# Recognition of the PanD regulatory factor by an antibody Fv

The site in question on the PanD regulatory factor of *Escherichia coli* poses a problem of mixed chemistry. Its strands and loops place tryptophan, cysteine and alanine among carboxylates, amides and hydroxyl groups. A binder must cover nonpolar surface while compensating the polar groups that it strips of water. All structures and outcomes described here are computed, so statements about binding are predictions and not measurements.

Target: MKLTIIRLEKFSDQDRIDLQKIWPEYSPSSLQVDDNHRIYAARFNERLLAAVRVTLSGTEGALDSLRVREVTRRRGVGQYLLEEVLRNNPGVSCWWMADAGVEDRGVMTAFMQALGFTAQQGGWEKC

Starting antibody: VH: EVQLVQSGAEVKKPGESLKISCKGSGYSYFLRYIGWVRQMPGKGLEWMGIIDLKDSDTRYSPSFQGQVTISADKSITTAYLQWSSLKASDTAMYYCARGIIRFGIFRVLLWGQGTLVTVSS VL: DIVMTQTPLSSPVTLGQPASISCRSSQSLLNKYGRTGLSWLQQRPGQPPRLLIYEDLPRFSGVPDRFSGSGAGTDFTLKISRVEAEDVGVYYCMQGLQYPFTFGGGTKVEIK

The predicted pose of the binder on its target:
């Protein structure tokens, strides 16, 4: 029923399974999680469908590893995820998302521009 | 497309001055750093120095301190590398490199096409 | 200054076979934020360098998946799983942790 955006501070056994499917390249035990290294995920029916890593330093934020697991009607699952990340980190005045691990820069640029980001060499920024 | 565009190749004589340029395609809060890299014929890459376009804060690698001047005009997103008196040993390819500092680490995200400088008597 | 030592200096490789390039730093490249200050660059003949790999992030956009980086601390490896003709060139490691920034001496990859 509900799609919710959550900040993962601890991983349940199911979260670890779902994160492994979202990010096969990372071990859940190797992910750094603290006040300045955050993981936000989209949850539906107790399962994680999308995730993004957030790193904070003063008034600057970095986004990386944005991944949406399921294709079905994810009409804005990624958009909702990032909108909530920005809303939940209001002390950040400038955001950077690196162009790393991105399959299609053109598609990602259109997506990021809809969120108010500007394309730059090597990534997208919003100030 | 975002680019770094360098000024054209130069053929000079020892003792002449030279100023070469590196122009970025626009303002970026994060991509405000431009560095210069020398590659002597058949050799590897050597970091020369870096400038922050925001405030023109400039740093040189020790072996280039006093040998060149790095400057910038942030209004046109351009950095410069300048010699007051060229030597034959300055013959090299010179690259500019635009980068970002995040969490205490500098990374180059974009390279210019290079400017070949030839200094011969 | 942080000294970056690359081996081998030259890596002649048969098409389709793997290549492995080593980079060693004179001190740890891990900083207090858990970030590693190493990058891998490729310079094809007659071209400027280009970024291949951030050690802390996935491959940069447009870099083929046959390139991978590994390592930690002072020892790093770039691997090409199946060398193609377009992979000919010189590969550099670079540290961006401590000024002055420094490069490894380069490793030339060429086809036998």
């Amino acid at each position: 029923m509900k799609l919710t955006i959550i900040r993962l501070e601890k991983f349940s056994d199911q979260d670890r399974i779902d994160l492994q499917k979202i990010w096969p390249e990372y071990s859940p035990s190797s992910l750094q999680v603290d006040d300045n290294h955050r993981i936000y995920a989209a949850r539906f029916n107790e399962r994680l469908l999308a995730a993004v890593r957030v790193t904070l330093s003063g008034t600057e934020g970095a986004l990386d590893s944005l991944r949406v697991r399921e294709v079905t009607r994810r009409r804005g699952v990624g958009q909702y995820l990032l909108e909530e990340v920005l809303r939940n980190n209001p002390g950040v005045s400038c955001w950077w998302m690196a162009d790393a691990g991105v399959e299609d820069r053109g598609v990602m640029t259109a997506f990021m521009q809809a969120l108010g980001f500007t394309a730059q060499q090597g990534g997208w920024e919003k100030c | 497309e975002v680019q770094l565009v360098q000024s054209g190749a130069e053929v000079k004589k020892p003792g002449e001055s030279l100023k070469i340029s590196c122009k970025g395609s626009g303002y970026s809060y994060f991509l405000r750093y431009i560095g210069w890299v020398r590659q002597m014929p058949g050799k590897g890459l050597e970091w020369m120095g870096i400038i922050d376009l925001k405030d023109s804060d400039t740093r040189y690698s020790p072996s280039f301190q006093g040998q060149v001047t790095i400057s910038a005009d942030k209004s046109i997103t351009t950095a410069y590398l300048q010699w007051s008196s060229l030597k034959a040993s300055d013959t090299a390819m010179y690259y500019c490199a635009r980068g970002i500092i995040r969490f205490g680490i500098f990374r180059v995200l974009l390279w210019g096409q290079g400017t070949l400088v030839t200094v011969s008597s | 200054d942080i000294v970056m030592t690359q081996t081998p200096l030259s890596s002649p490789v048969t098409l389709g076979q793997p290549a492995s390039i080593s980079c060693r730093s004179s001190q740890s490249l891990l900083n207090k934020y858990g970030r590693t200050g190493l990058s891998w660059l490729q310079q094809r003949p007659g071209q400027p360098p280009r970024l291949l790999i951030y050690e802390d992030l996935p491959r940069f956009s447009g870099v083929p998946d046959r390139f991978s980086g590994s390592g930690a601390g002072t020892d790093f490896t770039l691997k090409i799983s199946r060398v193609e003709a377009e992979d000919v060139g010189v590969y550099y490691c670079m540290q961006g942790l401590q000024y002055p920034f420094t490069f490894g001496g380069g490793t030339k990859v060429e086809i036998k």

Numbering is sequential along each chain. Antibody residues are marked heavy or light, and all others belong to the target. Each mutant is made from, and compared with, the best design so far, called the incumbent.

## 1. Heavy Arg102 and light Phe60

Leucine in place of heavy Arg102 in CDR-H3, together with leucine in place of light Phe60 in CDR-L2, gives a large predicted gain. The arginine forms a salt bridge with target Glu60 and a hydrogen bond to the Gly61 backbone, whereas its replacement lies against Trp96. On the light chain, contact moves from target Asp99 and Gly122 to Ala100.

Covering an indole ring may be worth more than an ion pair that is costly to desolvate, but the two mutations arrive together and neither can take the credit alone. Both are carried forward in the new incumbent.

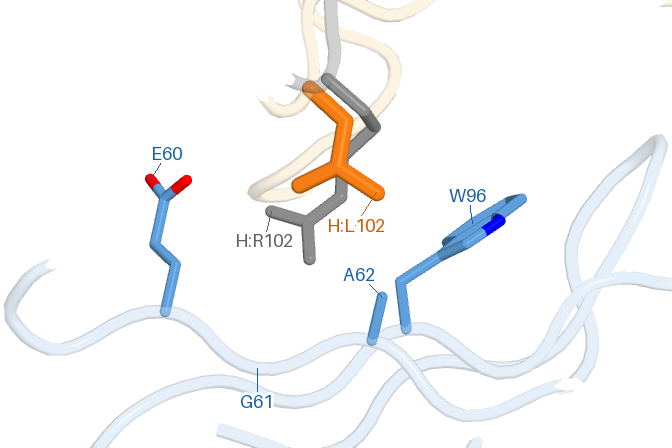
Leucine (orange) in place of heavy Arg102 (gray), with target Glu60, Gly61, Ala62 and Trp96 in blue. Each close-up shows one of several predicted models, with close polar atoms joined by dashes; only those that persist from model to model count as bonds in the text.

## 2. Heavy Phe30

Isoleucine in place of heavy Phe30 is predicted to be harmful. This CDR-H1 ring touches target Glu60, Cys94, Trp95, Trp96 and Glu125, and its backbone hydrogen-bonds to Glu125. Isoleucine retains Cys94 and Trp96 and reaches Cys127, but gives up the rest, and neighboring heavy Tyr29 loses its hydrogen bond to Glu60. A short, β-branched side chain seems unable to spread across this patch as the ring does. Phenylalanine stays.

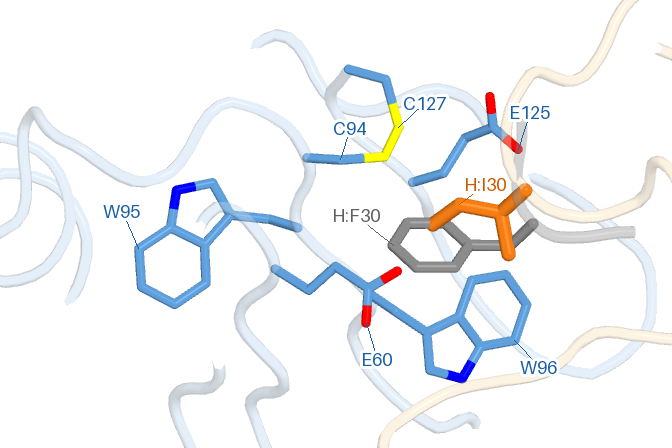
Isoleucine in place of heavy Phe30, with target Glu60, Cys94, Trp95, Trp96, Glu125 and Cys127.

## 3. Heavy Arg107

With leucine in place of heavy Arg107, predicted affinity decreases slightly. Neither residue makes steady contact with the target from this CDR-H3 position, yet the antibody shifts on the site. The hydrogen bonds from heavy Tyr29 to target Glu60 and from the heavy Phe30 backbone to Glu125 disappear, while other contacts form. The effect is presumably indirect, perhaps through the shape of the loop, and the incumbent stands.

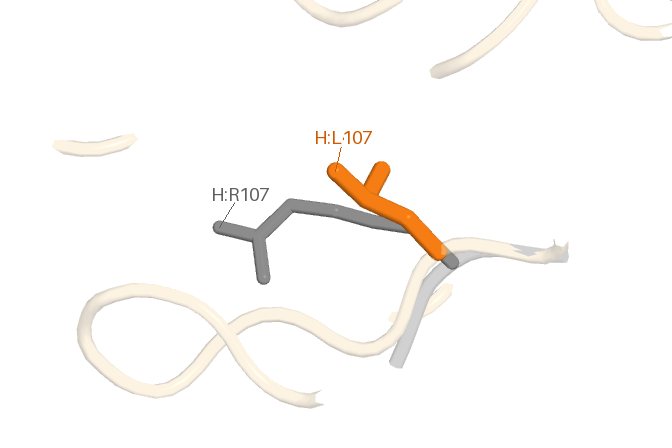
Leucine in place of heavy Arg107, with the old binder laid onto the new pose and no target residue near enough to draw.

## 4. Light Tyr33

Asparagine in place of light Tyr33, in CDR-L1, is predicted to be harmless but of no benefit. The backbone hydrogen bond to target His37 persists, and the asparagine adds hydrogen bonding and packing with the same histidine. Meanwhile the heavy chain loses contacts with target Leu56, Gln120 and Glu125. These changes may cancel, and an exposed hydrogen bond often gains little over one made with water. The mutation is not retained.

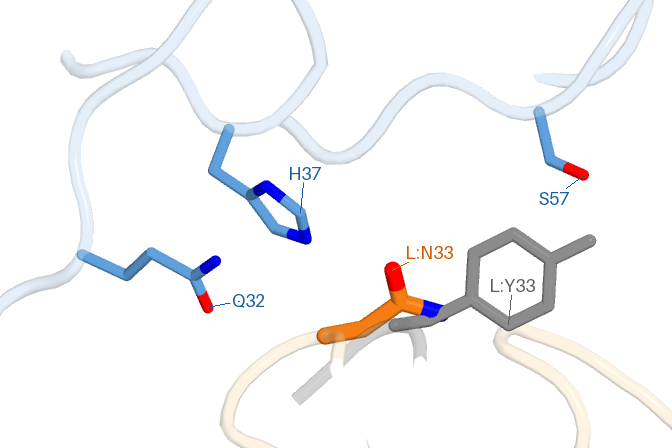
Asparagine in place of light Tyr33, with target Gln32, His37 and Ser57.

## 5. Heavy Leu110

Asparagine in place of heavy Leu110 is strongly disfavored by the calculation. Both side chains rest against target Gln121 from CDR-H3, so the local contact does not explain the result. Farther away, heavy Phe30 parts from Cys94 and Trp95, and heavy Tyr29 loses its hydrogen bond to Glu60. One inference is that the leucine supports the arrangement of the heavy-chain loops in a way that a polar group of similar size cannot. Leucine is kept.

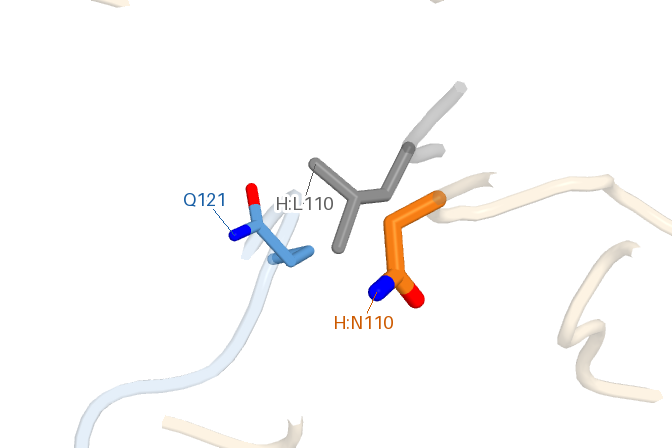
Asparagine in place of heavy Leu110, beside target Gln121.

## 6. Heavy Ser28

Alanine in place of heavy Ser28 is expected to reduce affinity. The CDR-H1 serine hydrogen-bonds to target Glu125, whereas alanine only grazes Glu125 and Gln120. Since the two side chains differ by a single oxygen atom, the likely cause is the loss of a hydroxyl partner for the glutamate. New contacts elsewhere, including a hydrogen bond from light Tyr54 to Trp96, do not make up the difference, and serine remains.

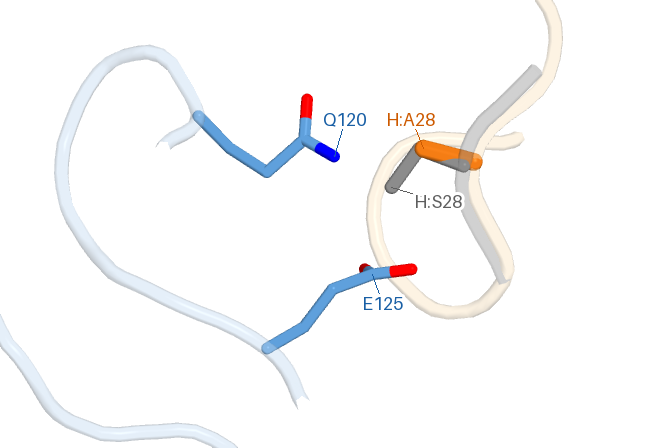
Alanine in place of heavy Ser28, with target Gln120 and Glu125.

## 7. Heavy Phe30

Methionine in place of heavy Phe30 leaves predicted affinity about the same. It preserves the contacts with target Cys94, Trp96 and Glu125, including the backbone hydrogen bond, and exchanges Glu60 and Trp95 for Cys127. A flexible, polarizable chain can apparently stand in for the ring where isoleucine cannot. Heavy Tyr29 again loses its hydrogen bond to Glu60, so that loss alone need not be costly. With no advantage predicted, the incumbent keeps phenylalanine.

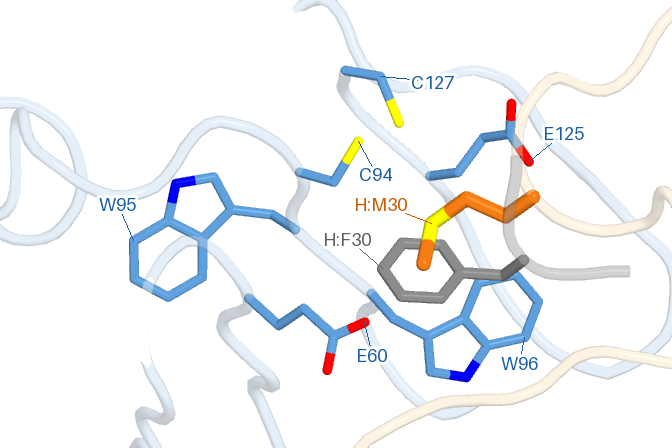
Methionine in place of heavy Phe30, with target Glu60, Cys94, Trp95, Trp96, Glu125 and Cys127.

## 8. Heavy Ile100

Tryptophan in place of heavy Ile100 brings a predicted loss. Either residue meets target Trp96 from CDR-H3, but the larger one finds no new partner. Heavy Leu102 loses its own contact with Trp96, and CDR-H1 loosens at Gln120 and Glu125. The bulky indole probably crowds a surface that several smaller side chains otherwise share. The mutant is set aside.

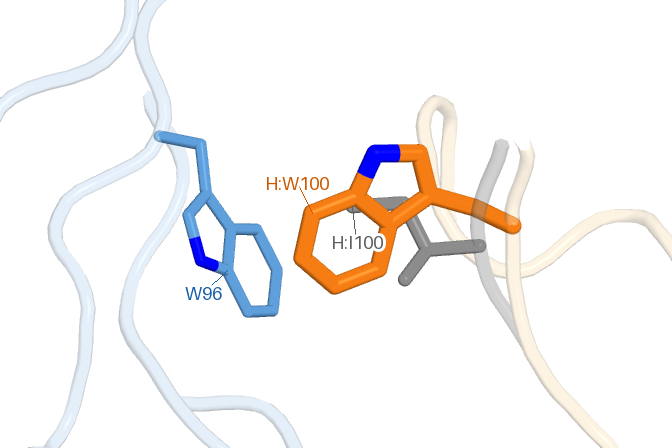
Tryptophan in place of heavy Ile100, against target Trp96.

## 9. Heavy Gly104 and light Leu57

Aspartate in place of heavy Gly104, combined with serine in place of light Leu57, is predicted to be neutral. The CDR-H3 position has no lasting contact with the target before or after. In CDR-L2, serine gives up the leucine's packing against target Asp64 and Ala100, and light Pro58 leaves Ala100 and Gly101. New heavy-chain contacts, such as heavy Leu31 with Trp96, may compensate. The separate effects of the mutations are unknown, and neither is carried forward.

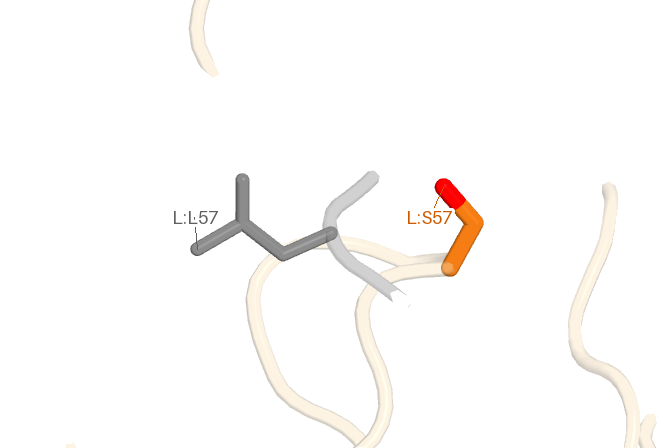
Serine in place of light Leu57, with the old binder laid onto the new pose and no target residue near enough to draw.

## 10. Heavy Phe103

Histidine in place of heavy Phe103 is slightly favored by the calculation. The CDR-H3 phenyl ring spans target Thr55, Leu56, Ser57 and Ala62, while histidine touches only Thr55. However, heavy Leu102 now reaches Ala62, and heavy Leu31 reaches Trp96. A smaller, more polar residue may suit the hydroxyl-bearing surface around Thr55 and Ser57 while letting its neighbors settle closer. This mutant becomes the incumbent.

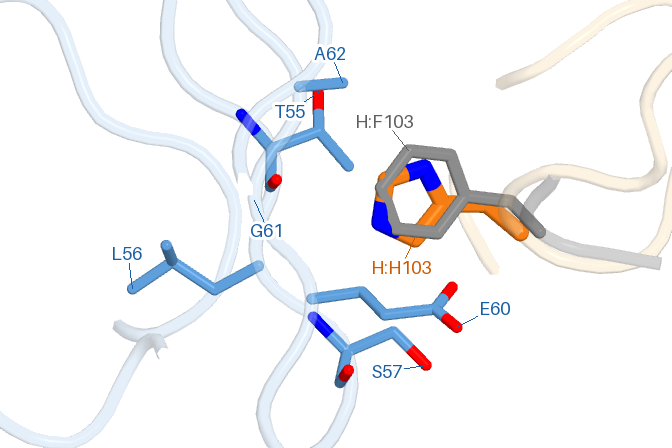
Histidine in place of heavy Phe103, with target Thr55, Leu56, Ser57, Glu60, Gly61 and Ala62.

## 11. Heavy Phe30

On the new incumbent, isoleucine in place of heavy Phe30 produces a large predicted loss. This time it holds target Glu60, Cys94, Trp95 and Trp96, but again loses both packing and backbone hydrogen bonding with Glu125. Heavy Tyr29 also loses its hydrogen bonds to Glu60 and Glu125, and a new salt bridge from heavy Arg32 to Glu60 does not repair the damage. Taken with the tolerance for methionine, the result suggests that β-branching disturbs the seating of CDR-H1 against Glu125. Phenylalanine is retained.

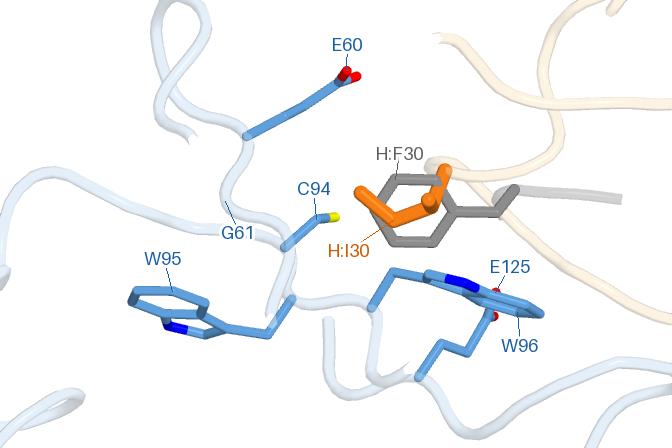
Isoleucine in place of heavy Phe30, with target Glu60, Gly61, Cys94, Trp95, Trp96 and Glu125.

## 12. Light Ser61

Isoleucine in place of light Ser61 is disfavored by the calculation. The serine ties CDR-L2 to target Asp99 through both main-chain and side-chain hydrogen bonding. Isoleucine abandons that residue and lies against Val102, Glu103 and Arg105, while the salt bridge between light Asp56 and target Arg53 is lost. Nonpolar bulk beside charged residues appears a poor exchange for well-directed polar bonds, and the incumbent is unchanged.

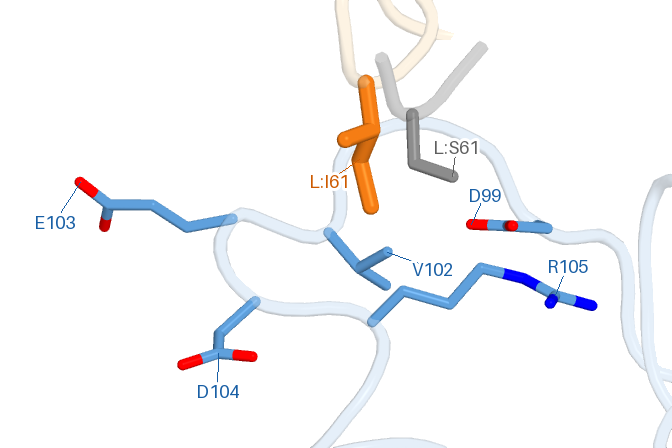
Isoleucine in place of light Ser61, with target Asp99, Val102, Glu103, Asp104 and Arg105.

## 13. Heavy His103

With threonine in place of heavy His103, predicted affinity increases slightly. The direct partner is still target Thr55, and the differences lie nearby. Heavy Leu102 gains contact with Glu60, light Arg35 packs against Thr55, and light Tyr33 trades its backbone hydrogen bond to His37 for contact with Ser57. As in the step from phenylalanine to histidine, less bulk here seems to let the surrounding residues close in. Threonine is carried forward.

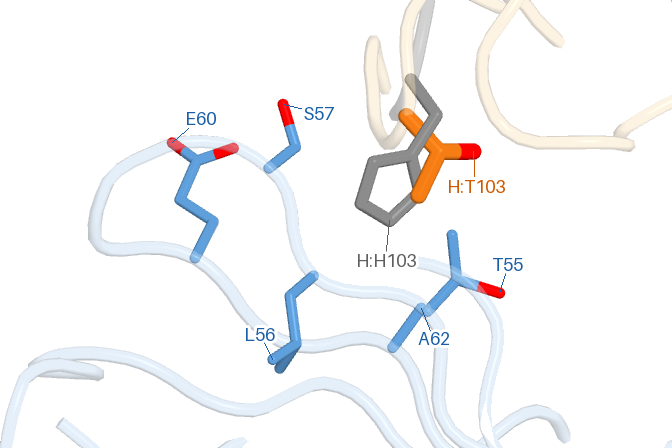
Threonine in place of heavy His103, with target Thr55, Leu56, Ser57, Glu60 and Ala62.

## 14. Light Tyr33

Leucine in place of light Tyr33 is expected to make little difference to affinity. The tyrosine lies against target Thr55 and Ser57, and leucine keeps Thr55 while exchanging Ser57 for Asn36. Because asparagine is also tolerated on an earlier incumbent, this position appears to demand neither an aromatic ring nor a particular polarity. Tyrosine stays.

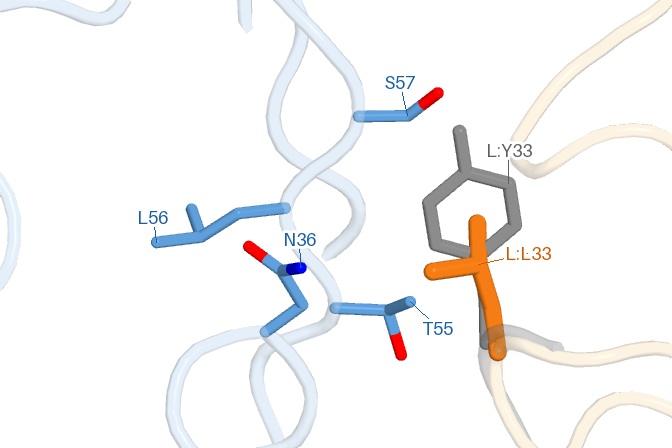
Leucine in place of light Tyr33, with target Asn36, Thr55, Leu56 and Ser57.

## 15. Light Leu60

Arginine in place of light Leu60 is predicted to be harmful. Leucine sits against target Ala100, whereas arginine merely brushes Asp99, Ala100, Gly101 and Gly122 and forms no salt bridge with the aspartate. Heavy Leu102 also loses Glu60 and Ala62. The mutation probably sacrifices a nonpolar fit for a charge that finds no partner, even with a carboxylate close by. The incumbent keeps leucine.

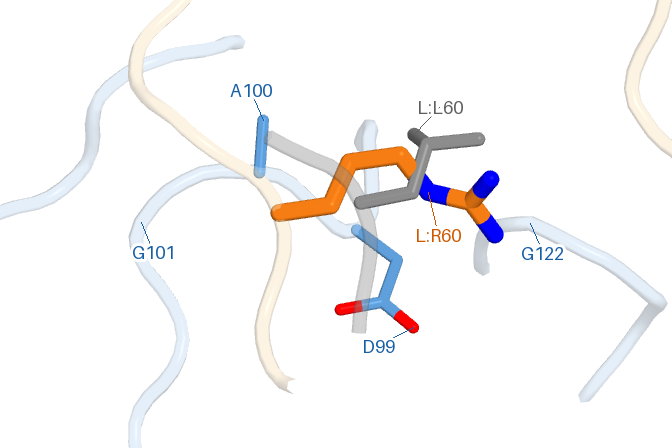
Arginine in place of light Leu60, with target Asp99, Ala100, Gly101 and Gly122.

## 16. Heavy Leu31

Glycine in place of heavy Leu31 gives no appreciable predicted gain or loss. The CDR-H1 leucine touches target Trp96 and Gln120, while glycine only skims Glu125. Those contacts seem dispensable, perhaps because other side chains already cover Trp96, or because new backbone hydrogen bonds from light Tyr33 and light Gly34 to His37 compensate. The mutation is not adopted.

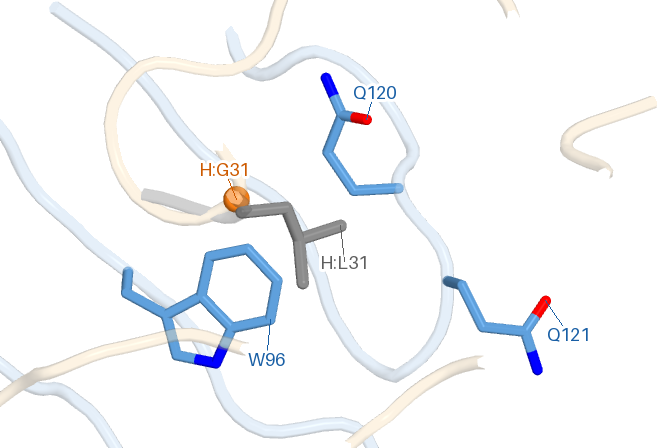
Glycine in place of heavy Leu31, with target Trp96, Gln120 and Gln121.

## 17. Heavy Tyr29

Glutamine in place of heavy Tyr29 is expected to reduce affinity slightly. The backbone hydrogen bond to target Glu125 and the contact with Cys127 survive, but the hydrogen bond to Glu60 and the packing against Glu60 and Cys94 do not. Tyrosine offers a broad ring tipped with a hydroxyl, which glutamine cannot reproduce. The surviving main-chain bond may explain why the penalty is small. Tyrosine is kept.

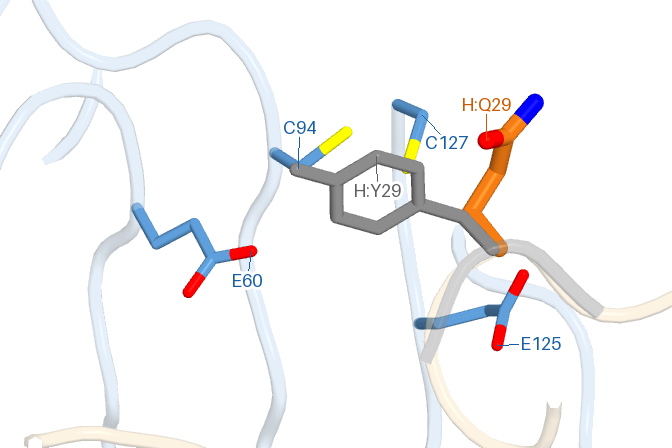
Glutamine in place of heavy Tyr29, with target Glu60, Cys94, Glu125 and Cys127.

## The final design and the demands of the site

Mutant 13 is the best design overall, with a large predicted gain over the starting antibody and a confidently modelled interface. It differs from the start by heavy Leu102, heavy Thr103 and light Leu60.

Final antibody: VH: EVQLVQSGAEVKKPGESLKISCKGSGYSYFLRYIGWVRQMPGKGLEWMGIIDLKDSDTRYSPSFQGQVTISADKSITTAYLQWSSLKASDTAMYYCARGIILTGIFRVLLWGQGTLVTVSS VL: DIVMTQTPLSSPVTLGQPASISCRSSQSLLNKYGRTGLSWLQQRPGQPPRLLIYEDLPRLSGVPDRFSGSGAGTDFTLKISRVEAEDVGVYYCMQGLQYPFTFGGGTKVEIK

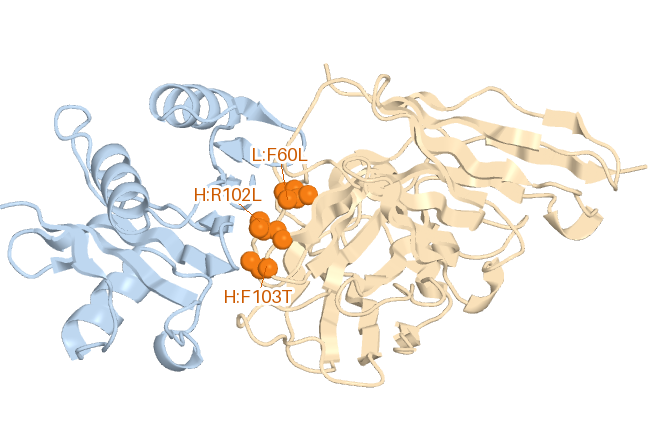
The whole final complex, with the target pale blue, the binder pale orange and the side chains that differ from the start as orange spheres.

The predictions favor a nonpolar cluster around target Trp96, supplied by heavy Phe30, heavy Ile100, heavy Leu102 and heavy Leu109. Heavy position 30 accepts phenylalanine or methionine, and heavy position 110, beside Gln121, strongly prefers leucine to asparagine. The largest predicted gain belongs jointly to heavy Leu102 and light Leu60, the latter resting on Ala100. Opposite Thr55, heavy position 103 modestly prefers a small polar side chain.

Around this cluster, the calculation favors hydroxyl groups facing the target's acidic residues: heavy Ser28 at Glu125, light Ser61 at Asp99 and, less strongly, heavy Tyr29 at Glu60. Light position 33 and heavy position 31 tolerate the replacements tried.

The changes to avoid, according to the predictions, are β-branching at heavy position 30, added bulk at heavy position 100, a polar amide at heavy position 110, arginine at light position 60, and nonpolar replacements for either hydrogen-bonding serine.